Mutations in a minibinder against CcmA

The target was cytochrome c biogenesis ATP-binding export protein CcmA from a Gammaproteobacteria bacterium.

Target sequence: MHFLEAQNISYKINDRNILSSITFDIGFGELVKISGRNGSGKTTLLKIIIGLTKQTKGSLTRKSEEKICFLGHKSGLKNYLTVRENLLIQGLKIDSLNLGLLEKFNLKRHIDNSVGTLSFGQQKKLSLIRILNAKERIIILDEPFVGLDEESKNILREFMDSIRKENRTLIFTSHIDLEDNYREIKIDD

Starting binder: VDDSYEELLKIIKIMRDDSGLEELAKLREKDGRGSPEAIKEFEKVVELYNELNKFIRDKHNLWLVEI

The predicted pose of the binder on its target:
């Protein structure tokens, strides 16, 4: 059973072709890497999939009303709010689980610091905490490995393994060839 | 549905607007984080984001961690 069917998806902005006739399907329970070089339209394709952008041509059909958790590339973190407060606005509790995740990411000491004072990598790790809590059947991640140290990459890989074991669906983008245990859809061929 | 698409974009624009958060930050600098006014304003921020996230979740089946 397919979660998603995409036929001849094209996207054009200001006379520039971002996506040209992309065709694929994704089934429930699949873990899929969408690969391509930076600027190849990976983020645009994800936004079309979740309904934030409409394709210029082609058709997209999502066959389920399943919940989707989306991690994009533009900050959803609020720089004027603290680490604690950013978790709260994402619907998370400051419980033992999330304090433990903050400790693993070396963010617990910063819990009352403004997110705007954190490095890019620290902010990336903070955004992952909501993903690591996600109960949605469909997880969609835009370049989730970028900016992570090796320990944090391993935490993310373990999460993805848990998604596989639970027979949930995961879609992520990557311009890096190193994440190889997934079905691959290349969009820059 | 086209109405859902435009509605979602409007909500995202609201969620991306940091002007109210800038004013909260100024209030905290002036009166301190523990002041009753600063606490009350932050609680309004949490309630706003909870309402927006719930609306997107319930109507669009979507939870946006980053956009």
């Amino acid at each position: 059973m397919h979660f998603l069917e995409a036929q001849n998806i094209s996207y054009k902005i200001n006379d520039r072709n971002i996506l040209s006739s992309i065709t694929f399907d994704i089934g429930f329970g699949e873990l899929v890497k969408i690969s391509g070089r930076n600027g190849s339209g990976k983020t645009t394709l994800l936004k079309i999939i979740i309904g934030l952008t409409k394709q210029t041509k082609g058709s997209l059909t999502r066959k389920s009303e399943e919940k989707i958790c989306f991690l994009g590339h533009k900050s959803g973190l609020k720089n004027y709010l603290t680490v604690r407060e950013n978790l709260l606005i994402q619907g998370l509790k400051i419980d033992s689980l999330n304090l433990g995740l903050l400790e693993k990411f070396n963010l617990k000491r910063h819990i009352d610091n403004s997110v705007g004072t954190l490095s890019f990598g620290q902010q990336k790790k903070l955004s992952l905490i909501r993903i690591l809590n996600a109960k949605e059947r469909i997880i969609i991640l835009d370049e989730p490995f970028v900016g992570l140290d090796e320990e944090s990459k391993n935490i993310l890989r373990e999460f993805m393994d848990s998604i596989r074991k639970e027979n949930r669906t995961l879609i992520f983008t990557s311009h890096i060839d190193l994440e190889d245990n997934y079905r691959e859809i290349k969009i820059d061929d | 549905v086209d109405d859902s698409y435009e509605e979602l974009l409007k909500i995202i624009k609201i969620m991306r607007d940091d002007s109210g958060l800038e004013e909260l930050a100024k209030l905290r600098e002036k009166d301190g984080r523990g002041s009753p006014e600063a606490i009350k304003e932050f609680e309004k921020v949490v309630e706003l984001y909870n309402e927006l996230n719930k609306f997107i979740r319930d109507k669009h089946n979507l939870w946006l961690v980053e956009i």

All structures and binding outcomes here were predicted by computer, not measured.

Design 1 combined R33K, L62A, W63V and V65A. Binder R33 had grazed target T82, while L62 lay against target I50 and I68, W63 against Q90 and R130, and V65 against L71, S127, R130 and I131. It was a far poorer predicted binder than the start. V63 kept its backbone hydrogen bonds to target I68 and F70, but the three shortened hydrophobic side chains lost their packing, suggesting that strand pairing alone was insufficient.

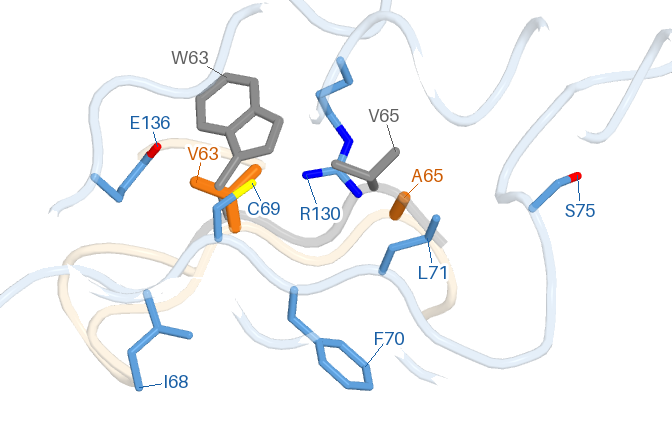
W63V and V65A near target F70, L71 and R130, with old side chains gray, new ones orange and target residues blue. Dashes in these pictures mark polar contacts in a single prediction; the text follows the consensus of the predictions, so the two can differ.

Design 2 made I12F, R16Q, E22Q and L64R, at positions that had faced target L52, K74, Y80 and F70, respectively. The set was predicted to be strongly deleterious. No reliable pose emerged, so harm from placing a charge beside target F70 remained only a guess.

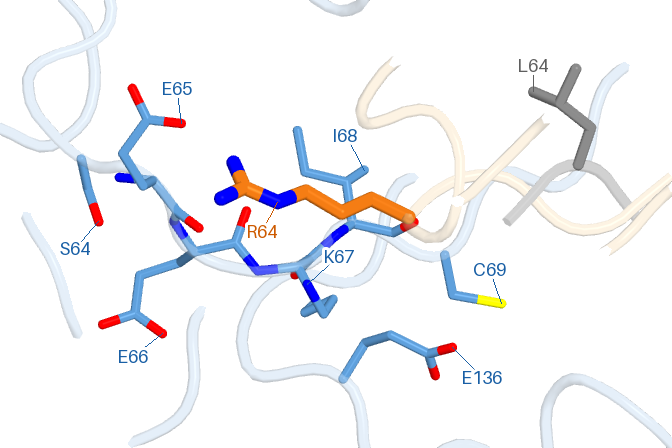
L64R, laid onto the earlier design's pose, near target K67, I68 and C69.

Design 3 carried L9F, D18S, V46I and N50D. Binder D18 had formed a salt bridge with target K78, while L9 brushed target L52, and V46 and N50 brushed target I89. Predicted binding was much poorer. The binder could not be placed with confidence, though removing the bridge or putting an acid near hydrophobic residues may have contributed.

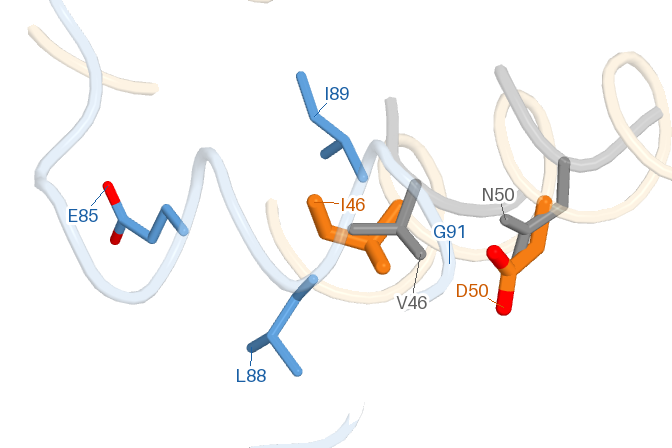
V46I and N50D with target E85, L88 and I89.

Design 4 introduced N61H, W63Y and E66G. Binder N61 had contacted target E65 and K67, W63 had hydrogen-bonded to target Q90, and binder E66 to target S127. This was a better predicted binder and replaced the start as the incumbent. H61 added a hydrogen bond to the backbone of target E65, and Y63 reached target C69 and the Q90 backbone. G66 gave up the side-chain contacts but kept its backbone bond to target G72. Tyrosine may have fitted better, but no mutation was tested alone.

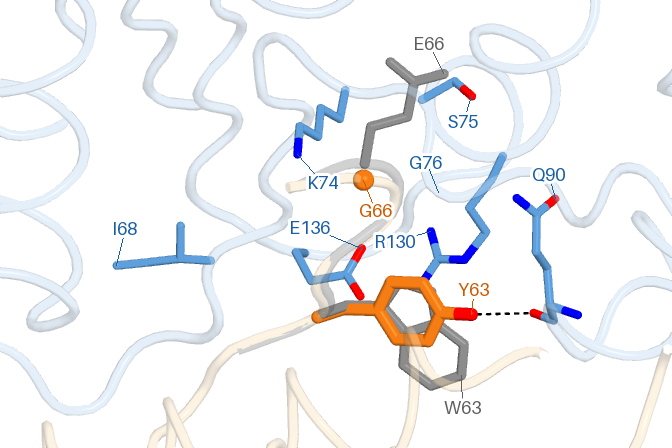
W63Y and E66G with target S75, Q90 and R130.

Design 5 tried L21M, Y49E and I67F. Binder L21 had rested on target K78, Y80 and L81, Y49 on K78 and I89, and I67 on L52 and F70. Together they were predicted to be highly deleterious. M21 and F67 kept the same partners. E49 traded packing on target K78 for a salt bridge, while binder D18 lost its own bridge and F42 left target L88 and I89. A charge probably substituted badly for the ring at 49.

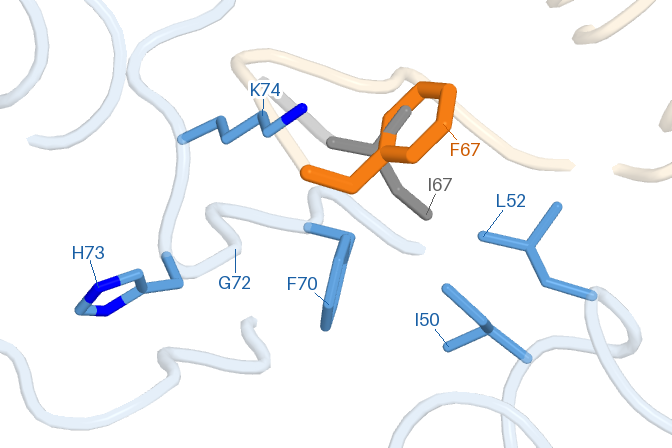
I67F beside target L52, F70 and K74.

Design 6 comprised E22K, G66D and I67A. Binder E22 had touched target Y80, G66 the backbone of target G72, and I67 target L52, F70 and K74. The predicted effect was neutral, and the incumbent stayed. K22 still met target Y80, and D66 lay against target F70, G72 and K74, perhaps offsetting the packing lost at 67.

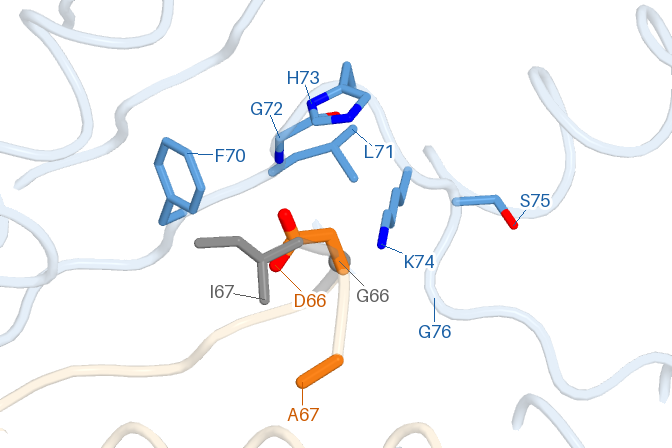
G66D and I67A along target F70, G72 and K74.

Design 7 brought L8P, R16Y and L21V. Binder L8 had touched target L52, R16 had sat near the like-charged target K74, and L21 had covered target K78, Y80 and L81. Predicted binding was about the same, and nothing was kept. P8 retained its contact, Y16 settled against target K74, S75 and G76, and V21 lost target Y80. Relief of charge repulsion may have balanced the cost of proline in a helix.

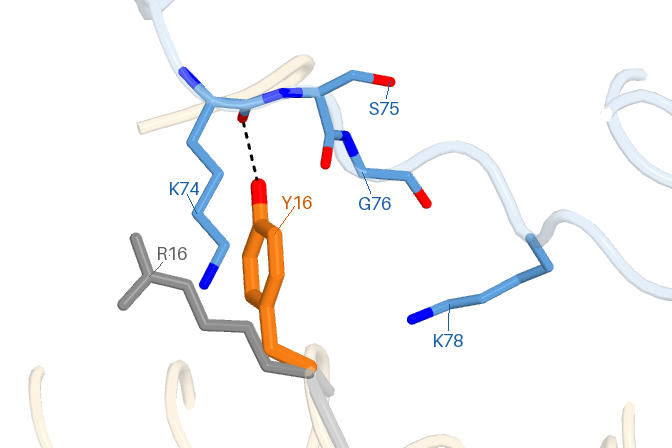
R16Y beside target K74, S75 and G76.

Design 8 made L21D, L62I and I67K, replacing side chains that had met target K78, Y80 and L81, target I50 and I68, and target L52 and F70, respectively. It was a much poorer predicted binder. D21 formed a salt bridge with target K78 but lost Y80, I62 added target F70, and K67 kept only its backbone bond. Two new charges on largely hydrophobic surfaces probably outweighed the bridge.

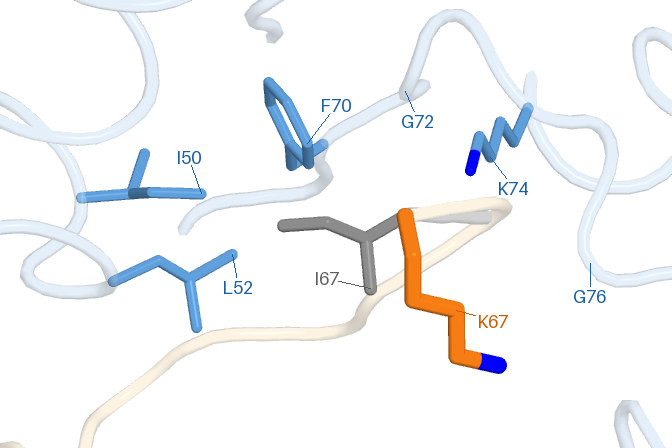
I67K near target L52, F70 and K74.

Design 9 combined E22D, Y49F, E51Q and R57S. Binder E22 had touched target Y80, Y49 had hydrogen-bonded to target K78, R57 had leaned on target K67, and E51 had no lasting partner. The set was predicted to be beneficial, and all four mutations joined the incumbent. F49 held target K78 and I89 without a hydroxyl, S57 hydrogen-bonded to target K67, and neither D22 nor Q51 made a stable contact. Binder R16 also gained a backbone bond to target K78. Positions 49 and 57 were plausible contributors, though neither was isolated.

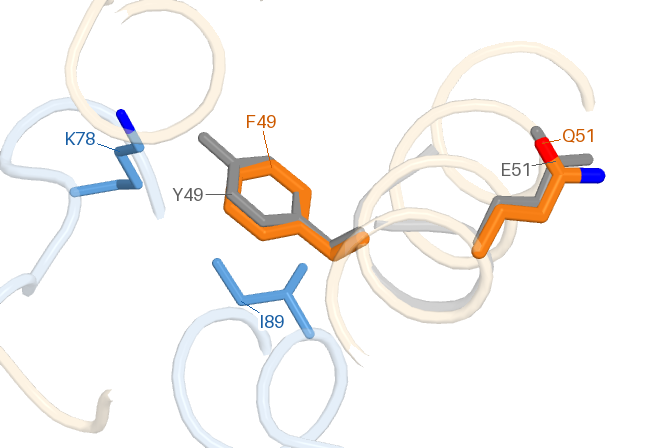
Y49F and E51Q with target K78 and I89.

Design 10 carried R16L, L21Y, Y63W and L64P. Binder R16 and L21 had both engaged target K78, Y63 had paired with target I68 and F70, and L64 had rested on F70. Predicted binding was far poorer, with no dependable pose. Tryptophan had been accommodated at 63 in the start, so a likelier cause was proline distorting the binder's strand.

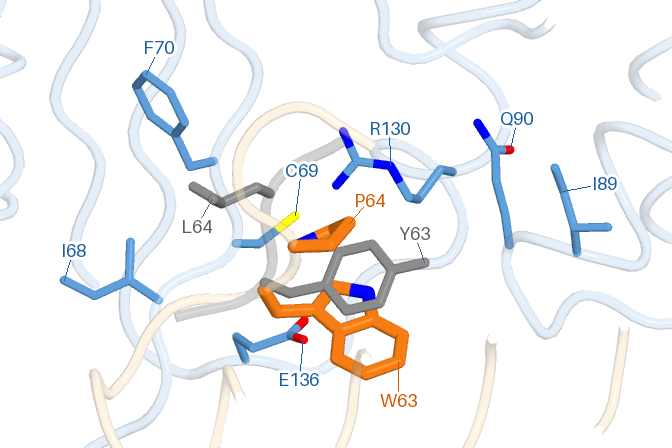
Y63W and L64P near target I68, F70 and R130.

Design 11 tried L21T, R33P and V65I. Binder L21 had spanned target K78, Y80 and L81, R33 had formed a salt bridge with target E85, and V65 had met target F70, L71 and R130. The mutations were predicted to be strongly deleterious. T21 held only target L81, and P33 lost the bridge. I65 reached target I131 and G72, but binder I67 lost its backbone bond to target K74, possibly because the extra bulk shifted the tail.

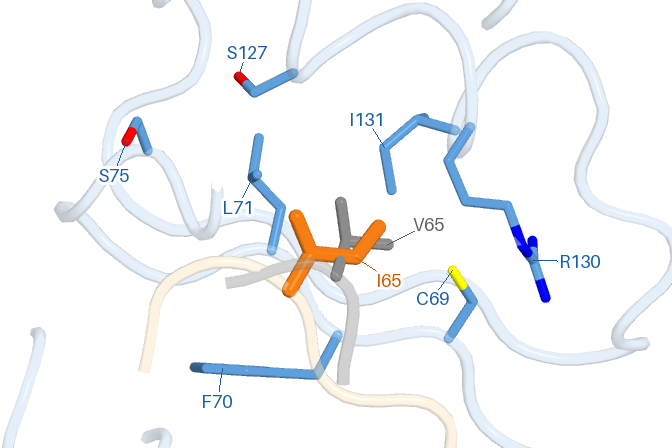
V65I among target L71, R130 and I131.

Design 12 introduced A25L, F42N, Y63K and I67Q. Binder A25 had touched target Y80; F42 had covered target L81, E85, L88 and I89; Y63 had met target C69 and R130; and I67 had met target L52 and F70. It was a far poorer predicted binder. Its placement was uncertain, but turning three packing residues polar probably removed too much hydrophobic surface.

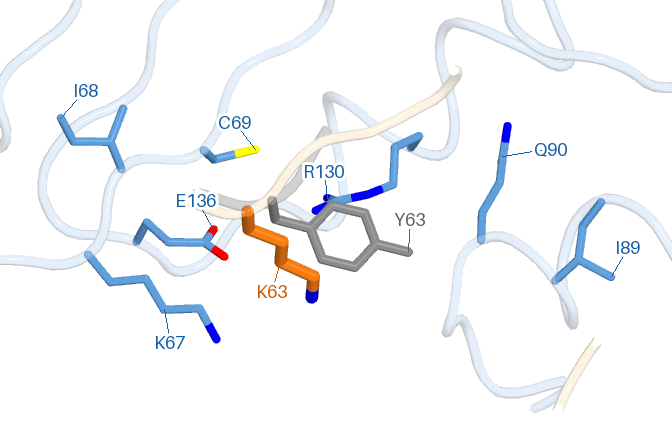
Y63K near target C69, Q90 and R130.

Design 13 made L8F, L21T and N50M. Binder L8 had lain on target L52 and L21 on target K78, Y80 and L81, while N50 had skimmed target G91. Predicted binding was much poorer. F8 kept its partner and M50 gained target L88 and I89, but T21 held only target Y80. As in design 11, threonine covered less of its patch, a possible shared cause.

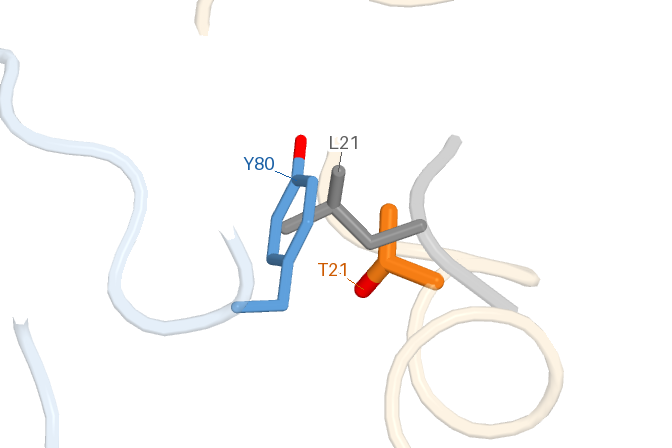
L21T beside target Y80, with the old binder laid onto the new pose.

Design 14 comprised F42Y, F49Y, Y63D and V65I. Both binder phenylalanines had contacted target I89, and Y63 and V65 had both contacted target R130. The combination was predicted to be highly deleterious. Y49 regained its hydrogen bond to target K78, but Y42 retained only target E85, and D63 sat near the like-charged target E136. I65 again coincided with loss of the tail's bond to target K74. Lost aromatic packing and charge repulsion were likely contributors.

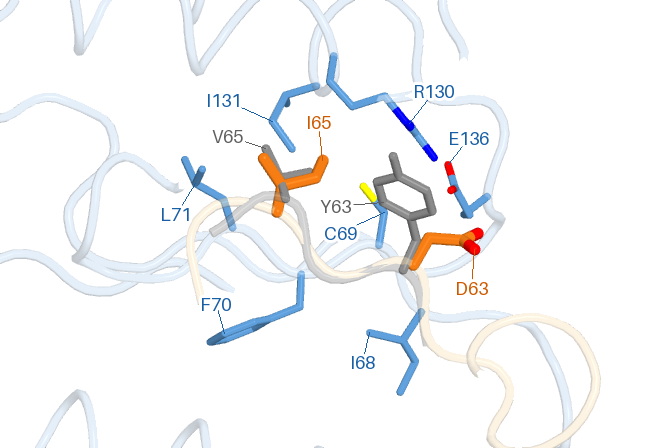
V65I and Y63D with target R130, I131 and E136.

Design 15 combined L24V, F49V and H61R. Binder L24 had touched target Y80, F49 target K78 and I89, and H61 target E65 and K67. It was a poorer predicted binder. V24 nearly lost target Y80, and V49 lost target K78. R61 formed a salt bridge with target E65 but approached the positive K67, which probably left little to compensate for the reduced packing.

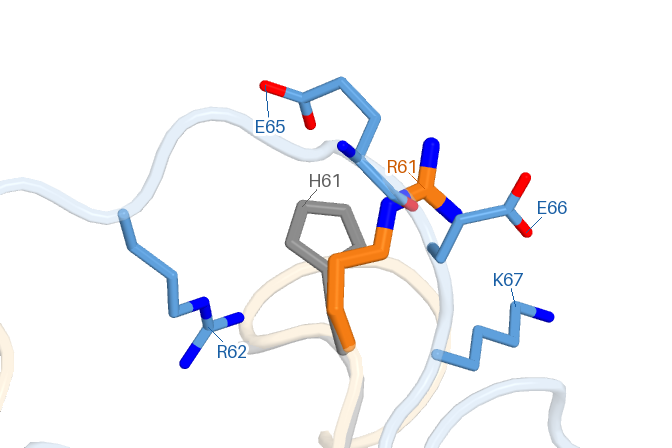
H61R near target R62, E65 and K67.

Design 9 was the best overall. It carried E22D, Y49F, E51Q, R57S, N61H, W63Y and E66G, and was a far better predicted binder than the start, with a confidently modelled interface.

Final binder: VDDSYEELLKIIKIMRDDSGLDELAKLREKDGRGSPEAIKEFEKVVELFNQLNKFISDKHHLYLVGI

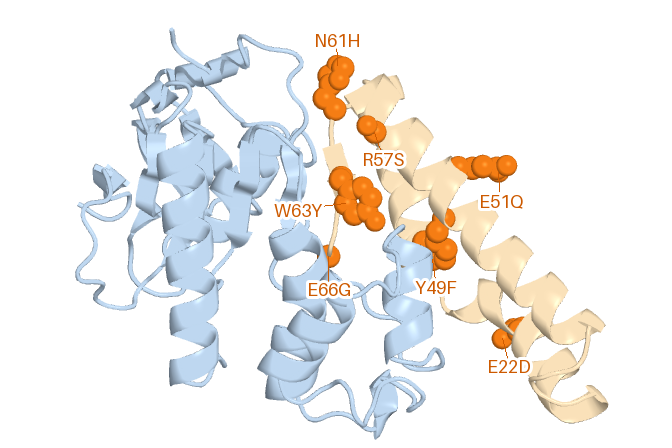
The final complex, with the target pale blue, the binder pale orange and side chains that differ from the start as orange spheres.

The predictions favored a binder whose residues 61 to 67 paired backbone to backbone with target I68, F70, G72 and K74. That segment did best with leucine at 62 and 64, an aromatic at 63 and valine at 65, while 66 needed no side chain. On the binder's helices, they favored leucine at 21 and phenylalanine at 42 and 49 over the patch formed by target K78, Y80, L81, L88 and I89. Salt bridges bordered it, from binder D18 to target K78 and from binder R28 and R33 to target E85.

Because mutations always came in groups, each preference remained an inference. The predictions disfavored sets that trimmed the strand's hydrophobic side chains, put proline or charge at 63 or 64, enlarged 65, made 21 or 42 more polar, or removed the ring at 49, even when a new salt bridge formed.